The target was a bacterial DUF86 domain-containing protein.

Target sequence: MPEFYYAKGRISESLGYITKEMEEFESDYSKKTWSDYQSDKKLQKLMDRTVENILTALIEICGTVLTQEGISCESYGDVLKRTGELFSFSDDEQGTLAKLAIQRNRLAHRYLNFRWQVMKFYSDNKTLIQRLVSLMLEMEVKKQEGNS

Starting minibinder sequence: SKKDKRIMRIIIRVLRKVLRVMRKILRKVKAGKIDLDELKEFLKLIDAAGSVINDARMKISEDEGEEEFESLMNEAFDVYLDLIEEEDEMESQ

The two are predicted to dock like this:
């Protein structure tokens, strides 16, 4: 069973980090084309790193949330899907989340011959990620209020 | 250039063939006709083909056919994701 470790009190900060990284992608990279991407190695590295950072942080936060809710996962690839299930995302949305988790793993390995397609897949599904982030933030806020 | 246009047509033709093979492999995996070791070998070949295709595309400057190339790459990526999902399912058993 994968273990997810996140310091207490850092969930809101990490959700903020994800939001900031997503805003950076939208501001700096969202209008880049395949031609821009393929012709500029520095741009490739920046875009790849930004998406990897977002997805890695998202998986780790979701894993922490699932652990707090007593929900076990079979693998790191299952974390986003199960978190979507927890927040009542549709089956199709859960499948998309599972595919996003796979992208993070593939970005970390040399299997990523589809790197531009990963950028496009992230960009096409950013609203799904934003919704998940917002729901987790709402849950964290409610926990802080309920524990006071 | 004329050379770059010819290379782009070759790239698109090769990509179409790769996509057809990937779809065939996915059907066989879903039908239980390909085991985990075989799937892993096919994924290595697909990764290598993708690398060759991307390297060739990066070496030319050609706009004609770009929309078709992107469409085919997106289709191949969708099938690739399904193949990886099948691999992950097989490894969990």
């Amino acid at each position: 069973m994968p273990e997810f470790y996140y310091a207490k009190g850092r969930i809101s900060e990490s959700l903020g980090y994800i939001t900031k990284e997503m805003e950076e992608f939208e501001s700096d990279y969202s209008k880049k084309t395949w031609s821009d991407y393929q012709s500029d190695k520095k741009l490739q590295k920046l875009m790849d790193r930004t998406v990897e950072n977002i997805l890695t942080a998202l998986i780790e936060i979701c894993g922490t949330v699932l652990t707090q809710e007593g929900i076990s996962c079979e693998s790191y690839g299952d974390v986003l899907k199960r978190t979507g299930e927890l927040f009542s995302f549709s089956d199709d949305e859960q499948g998309t989340l599972a595919k996003l988790a796979i992208q993070r793993n593939r970005l970390a390995h040399r299997y990523l011959n589809f790197r531009w397609q990963v950028m496009k897949f992230y960009s096409d599904n950013k609203t799904l990620i934003q919704r998940l982030v917002s729901l987790m933030l709402e849950m964290e806020v409610k926990k802080q209020e309920g524990n006071s | 250039s004329k050379k770059d246009k010819r290379i782009m047509r070759i790239i698109i033709r090769v990509l179409r063939k790769v996509l057809r093979v990937m779809r065939k492999i996915l059907r066989k995996v879903k039908a239980g006709k390909i085991d985990l070791d075989e799937l892993k070998e096919f994924l290595k070949l697909i990764d290598a083909a993708g690398s060759v295709i991307n390297d060739a595309r990066m070496k030319i400057s050609e706009d004609e056919g770009e929309e078709e190339f992107e469409s085919l790459m997106n289709e191949a990526f969708d099938v690739y994701l399904d193949l990886i999902e099948e691999e992950d399912e097989m490894e969990s058993q």

All complex structures were predicted, and every effect on binding was inferred from those models rather than measured.

Round 1 introduced E85->L in the binder's third helix, a swap strongly favored by the calculation. The starting design could not be placed reliably on the target, whereas the variant docked with L85 against target A98 and I102. These nonpolar side chains probably suited leucine better than a glutamate, whose charge is costly to bury. The variant became the parent.

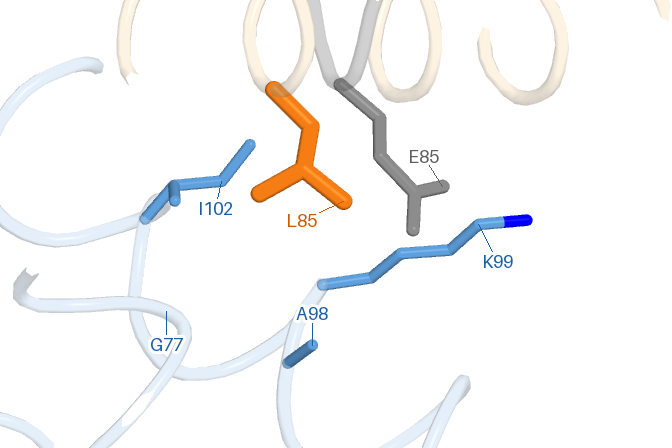
E85->L near target A98, K99 and I102, with the old side chain in gray, the new one in orange and target residues in blue. Here and below, any dashes link polar atoms that lie close in one sampled model; only those that persist from model to model count as bonds in the text.

In round 2, Y80->H in helix 3 was predicted to impair binding severely. Tyrosine had rested against target Y111 and F114; histidine kept F114 but exchanged Y111 for R106. The smaller, more polar ring was probably a poorer match for this aromatic patch, and Y80 was retained.

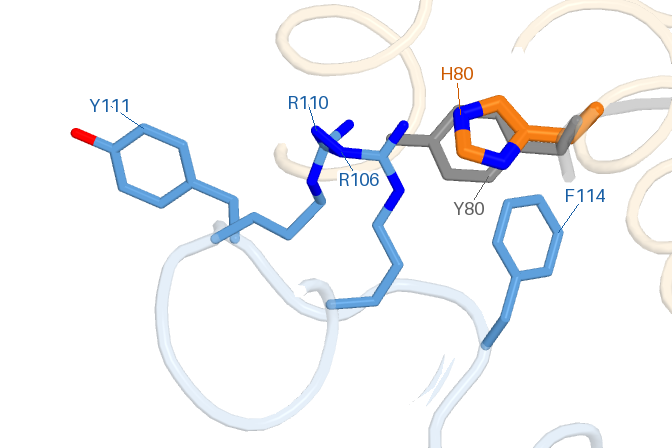
Y80->H with target R106, R110, Y111 and F114.

Round 3 tested L85->N and gave a predicted loss. Asparagine still touched target I102 but no longer reached A98. Binder F69, E70 and M73 also lost contact with target W34, although E87 gained a salt bridge to target R110. Together with round 1, this suggested that position 85 needed a hydrophobic side chain, and that merely removing the charge fell short. Leucine stayed.

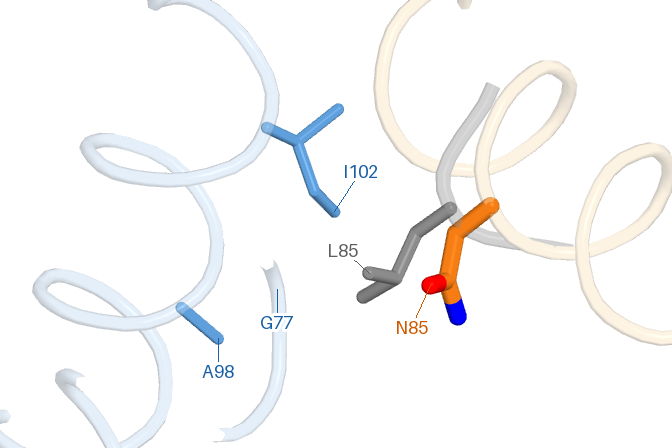
L85->N beside target A98 and I102.

E70->L, in round 4, produced a large predicted gain. Both side chains lay against target W34 from helix 3, but leucine presumably offered the indole ring a better nonpolar partner. Binder R57 and E66 replaced F69 and M73 around W34, and L81 picked up target Q103. The parent now carried E70->L/E85->L.

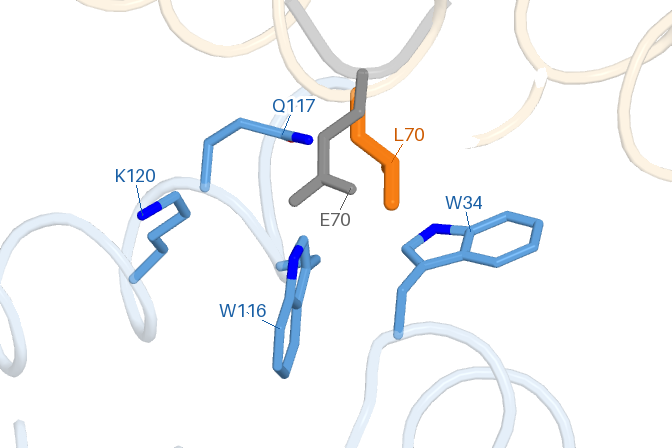
E70->L with target W34, W116, Q117 and K120.

Round 5 repeated Y80->H on this parent, where it was strongly disfavored by the calculation. Tyrosine had contacted target F114; histidine kept that contact, touched L112 and hydrogen-bonded to R106. Binder G50, E66 and N74 also gained hydrogen bonds, but D47 and N54 lost theirs to target N113, and R57 left target W34. The new polar contacts apparently did not compensate for the larger ring and the arrangement it supported. The swap was dropped.

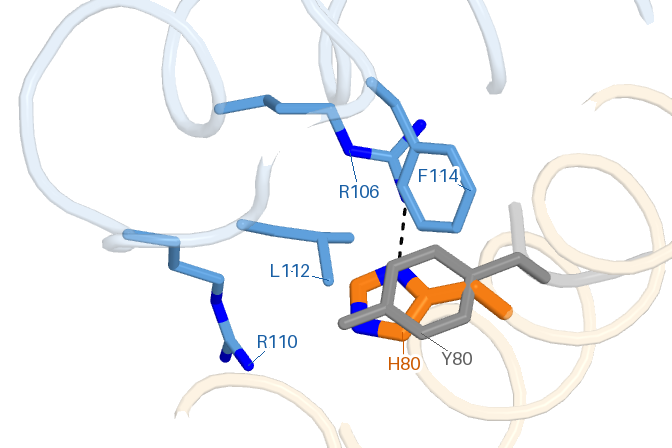
Y80->H with target R106, R110, L112 and F114.

In round 6, M58->S in helix 2 left predicted binding essentially unchanged. Methionine had touched target Q38, while the short serine had no consistent partner. That contact seemed to contribute little, and the parent was kept.

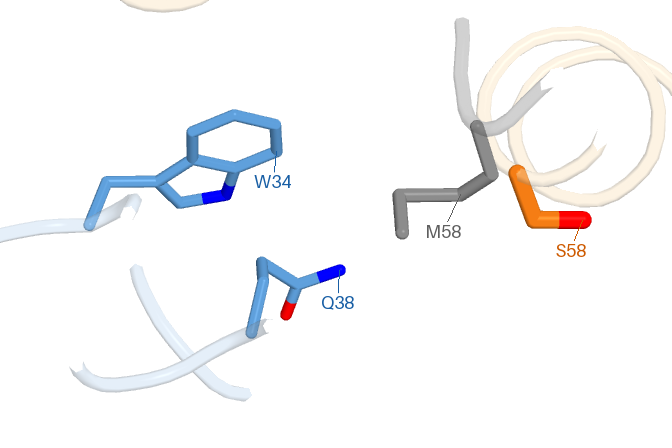
M58->S near target W34 and Q38.

The round 7 swap, E87->D in helix 3, was expected to hurt binding. Glutamate had formed a salt bridge with target R106, whereas aspartate made no lasting contact, and binder I84 also lost touch with R106. Because the charge was conserved, the likely cause was reach: aspartate is shorter by a methylene group. E87 remained.

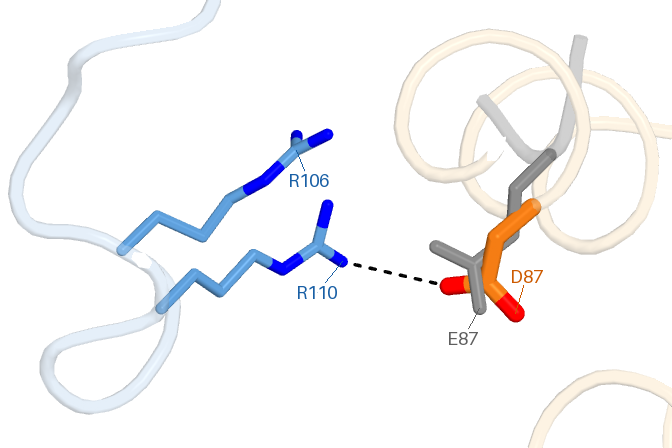
E87->D with target R106 and R110.

Round 8 introduced G50->H in helix 2, which was predicted to improve binding. Glycine had only grazed target N113, while histidine lay against both N113 and F114, probably filling space left empty beside this loop. Binder F77 and Y80 also gained contact with target Y111, and Y80 formed a hydrogen bond to the backbone of target R110. The swap was carried forward, making G50->H/E70->L/E85->L the parent.

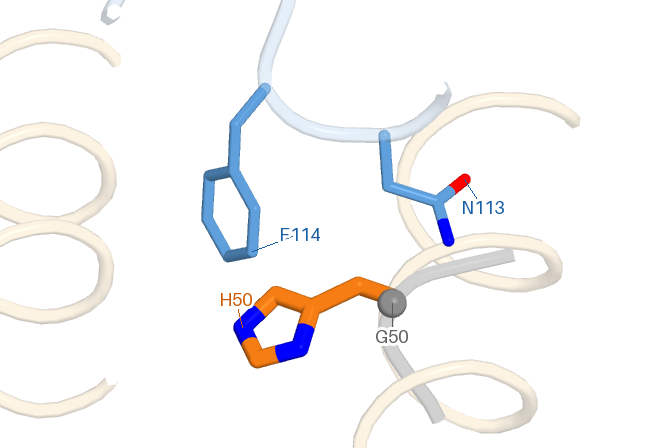
G50->H beside target N113 and F114.

A predicted loss followed L81->V in round 9. From helix 3, leucine had reached target K99, I102, Q103, Y111 and F121, of which valine kept only K99. Binder M73 also separated from target Q117. Valine, though hydrophobic, appeared too short to fill this largely nonpolar pocket, so L81 was kept.

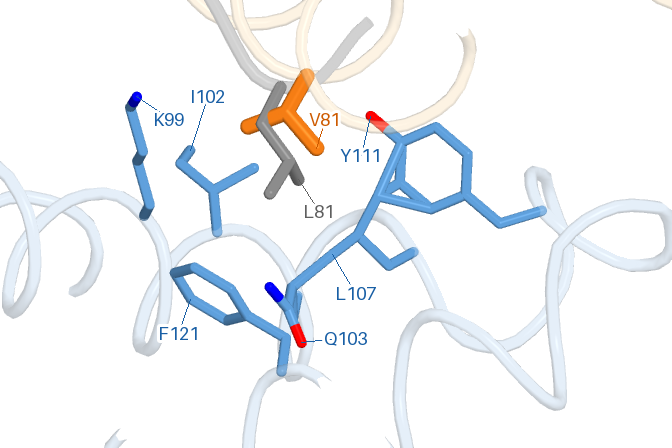
L81->V among target K99, I102, Q103, Y111 and F121.

In round 10, I84->Q in helix 3 was expected to hurt binding substantially. Isoleucine had contacted target I102, R106 and R110, plausibly using the aliphatic stems of the arginines; the polar glutamine retained only I102. At target N113, binder D47 and H50 made new hydrogen bonds, but the backbone-mediated bonds involving D47 and N54 disappeared, as did the contact of binder M73 with target Q117. The parent stood.

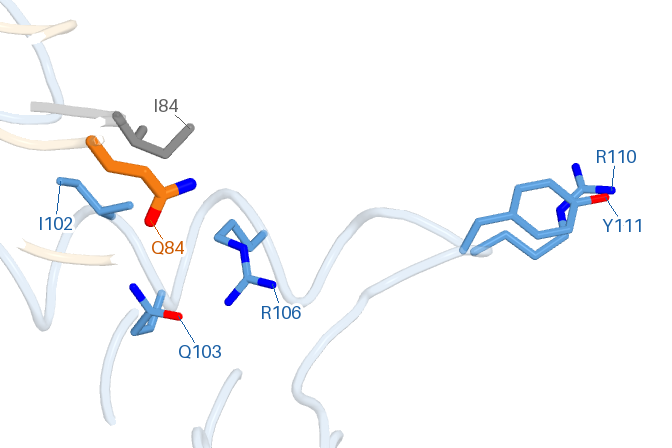
I84->Q with target I102, R106 and R110.

Round 11 examined N74->Y in helix 3, and the calculation was indifferent to it. Asparagine had only brushed target Q117 and K120. Tyrosine settled against both, reached F121 and hydrogen-bonded to D124. However, binder Y80 lost its bond to the target R110 backbone, and L81 withdrew from target I102 and Y111. These changes may have cancelled out, and the swap was not adopted.

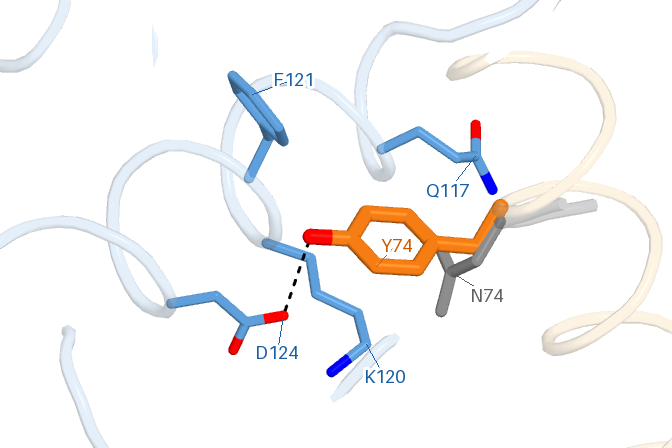
N74->Y near target Q117, K120, F121 and D124.

M73->L, the round 12 swap in helix 3, gave a large predicted loss. Methionine had fitted against target F114 and Q117, whereas leucine made only glancing contact with these and W34. Binder D47 and N54 lost their hydrogen bonds to target N113, though D47 now leaned against it, and F69 replaced E66 at target W34. The flexible, unbranched methionine probably fitted where a branched chain of similar size could not, and it was retained.

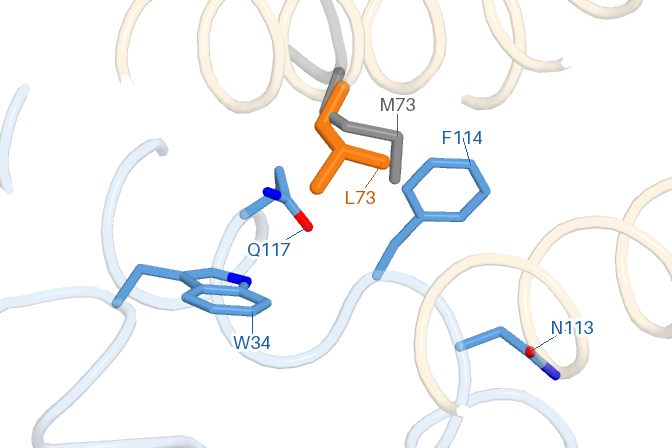
M73->L with target W34, N113, F114 and Q117.

In round 13, H50->L was predicted to be neutral. Leucine covered target N113 and F114 as histidine had. The earlier gain over glycine therefore probably came from filling space rather than from chemistry specific to the imidazole. H50 stayed in the parent.

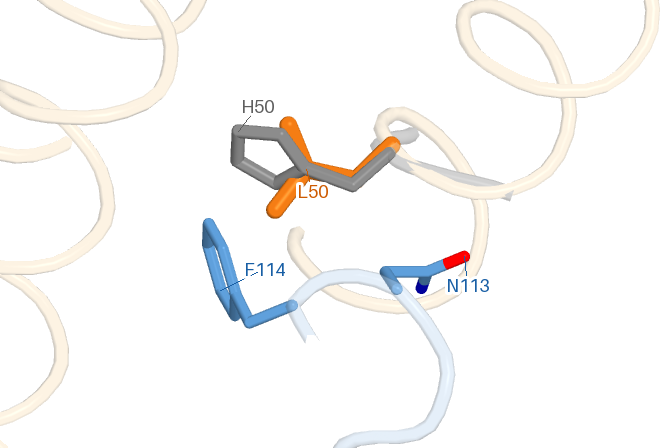
H50->L beside target N113 and F114.

Round 14 tested A76->W in helix 3, which was predicted to impair binding markedly. Alanine had sat snugly against target F114, yet the much larger tryptophan scarcely met it. Binder D47 gained a salt bridge to target R110 but lost its backbone hydrogen bond to N113. Binder F77 left target Y111, and Y80 lost its bond to the R110 backbone. The indole probably lacked room and disturbed the fit around this loop, so A76 was kept.

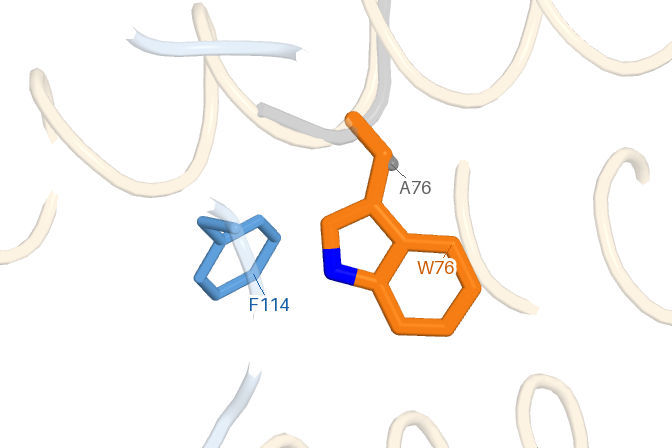
A76->W next to target F114.

Round 15 returned to M58->S, with no appreciable predicted effect. Methionine now touched target W34 as well as Q38, and serine held neither. Binder D88 gained contact with target I102, while F77, Y80 and L81 lost contacts with target Y111, R110 and I102, respectively. As in round 6, M58 appeared dispensable, but the parent was left unchanged.

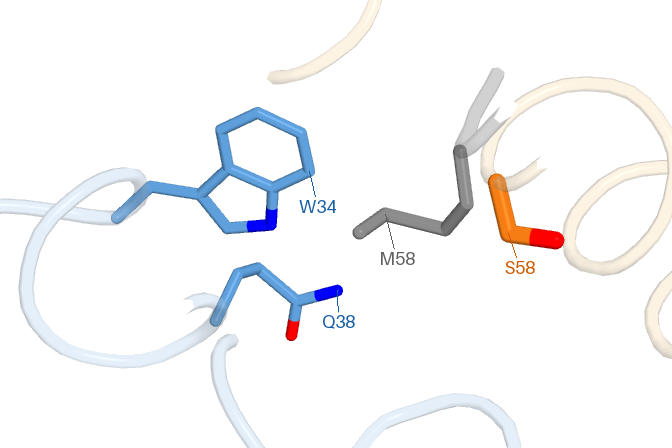
M58->S near target W34 and Q38.

The best design overall was the round 8 variant, G50->H/E70->L/E85->L. It showed a large predicted gain over the starting design and a confidently modelled interface.

Final sequence: SKKDKRIMRIIIRVLRKVLRVMRKILRKVKAGKIDLDELKEFLKLIDAAHSVINDARMKISEDEGEEEFLSLMNEAFDVYLDLILEEDEMESQ

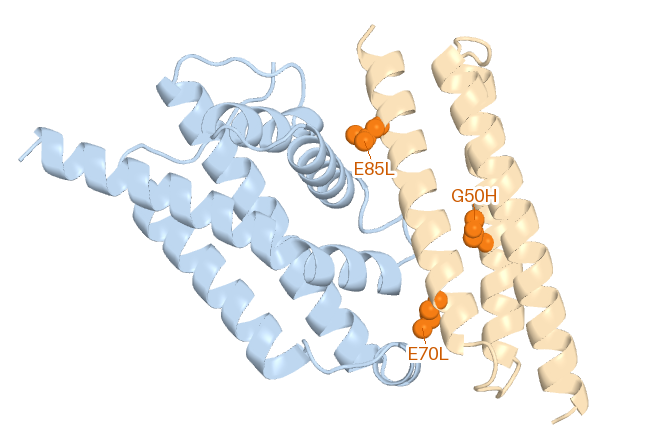
The final complex, with the target in pale blue, the binder in pale orange and the side chains that differ from the start as orange spheres.

Overall, the predictions favored a binder that presented a closely fitted nonpolar face along helix 3. Preferred residues were leucine at 70 against target W34, leucine at 85 against A98 and I102, leucine at 81 in the pocket by Y111 and F121, and isoleucine at 84 by I102, R106 and R110. Around target F114, they favored flexible methionine at 73, small alanine at 76, tyrosine at 80 and a space-filling histidine or leucine at 50. Binder F77, never varied, lay centrally among the target's aromatic residues.

Polar contacts bordered this face. Binder D47, S51 and N54 hydrogen-bonded to target N113, D78 and D82 paired with target K99, and E87, D88 and E91 paired with target R106, with E87 also reaching R110. Of these, only position 87 was varied, and the longer glutamate was preferred. Positions 58 and 74 tolerated the swaps tried without predicted benefit. The calculations argued against polar or charged replacements at 70, 84 and 85, histidine at 80, shorter side chains at 81 and 87, branching at 73 and bulk at 76.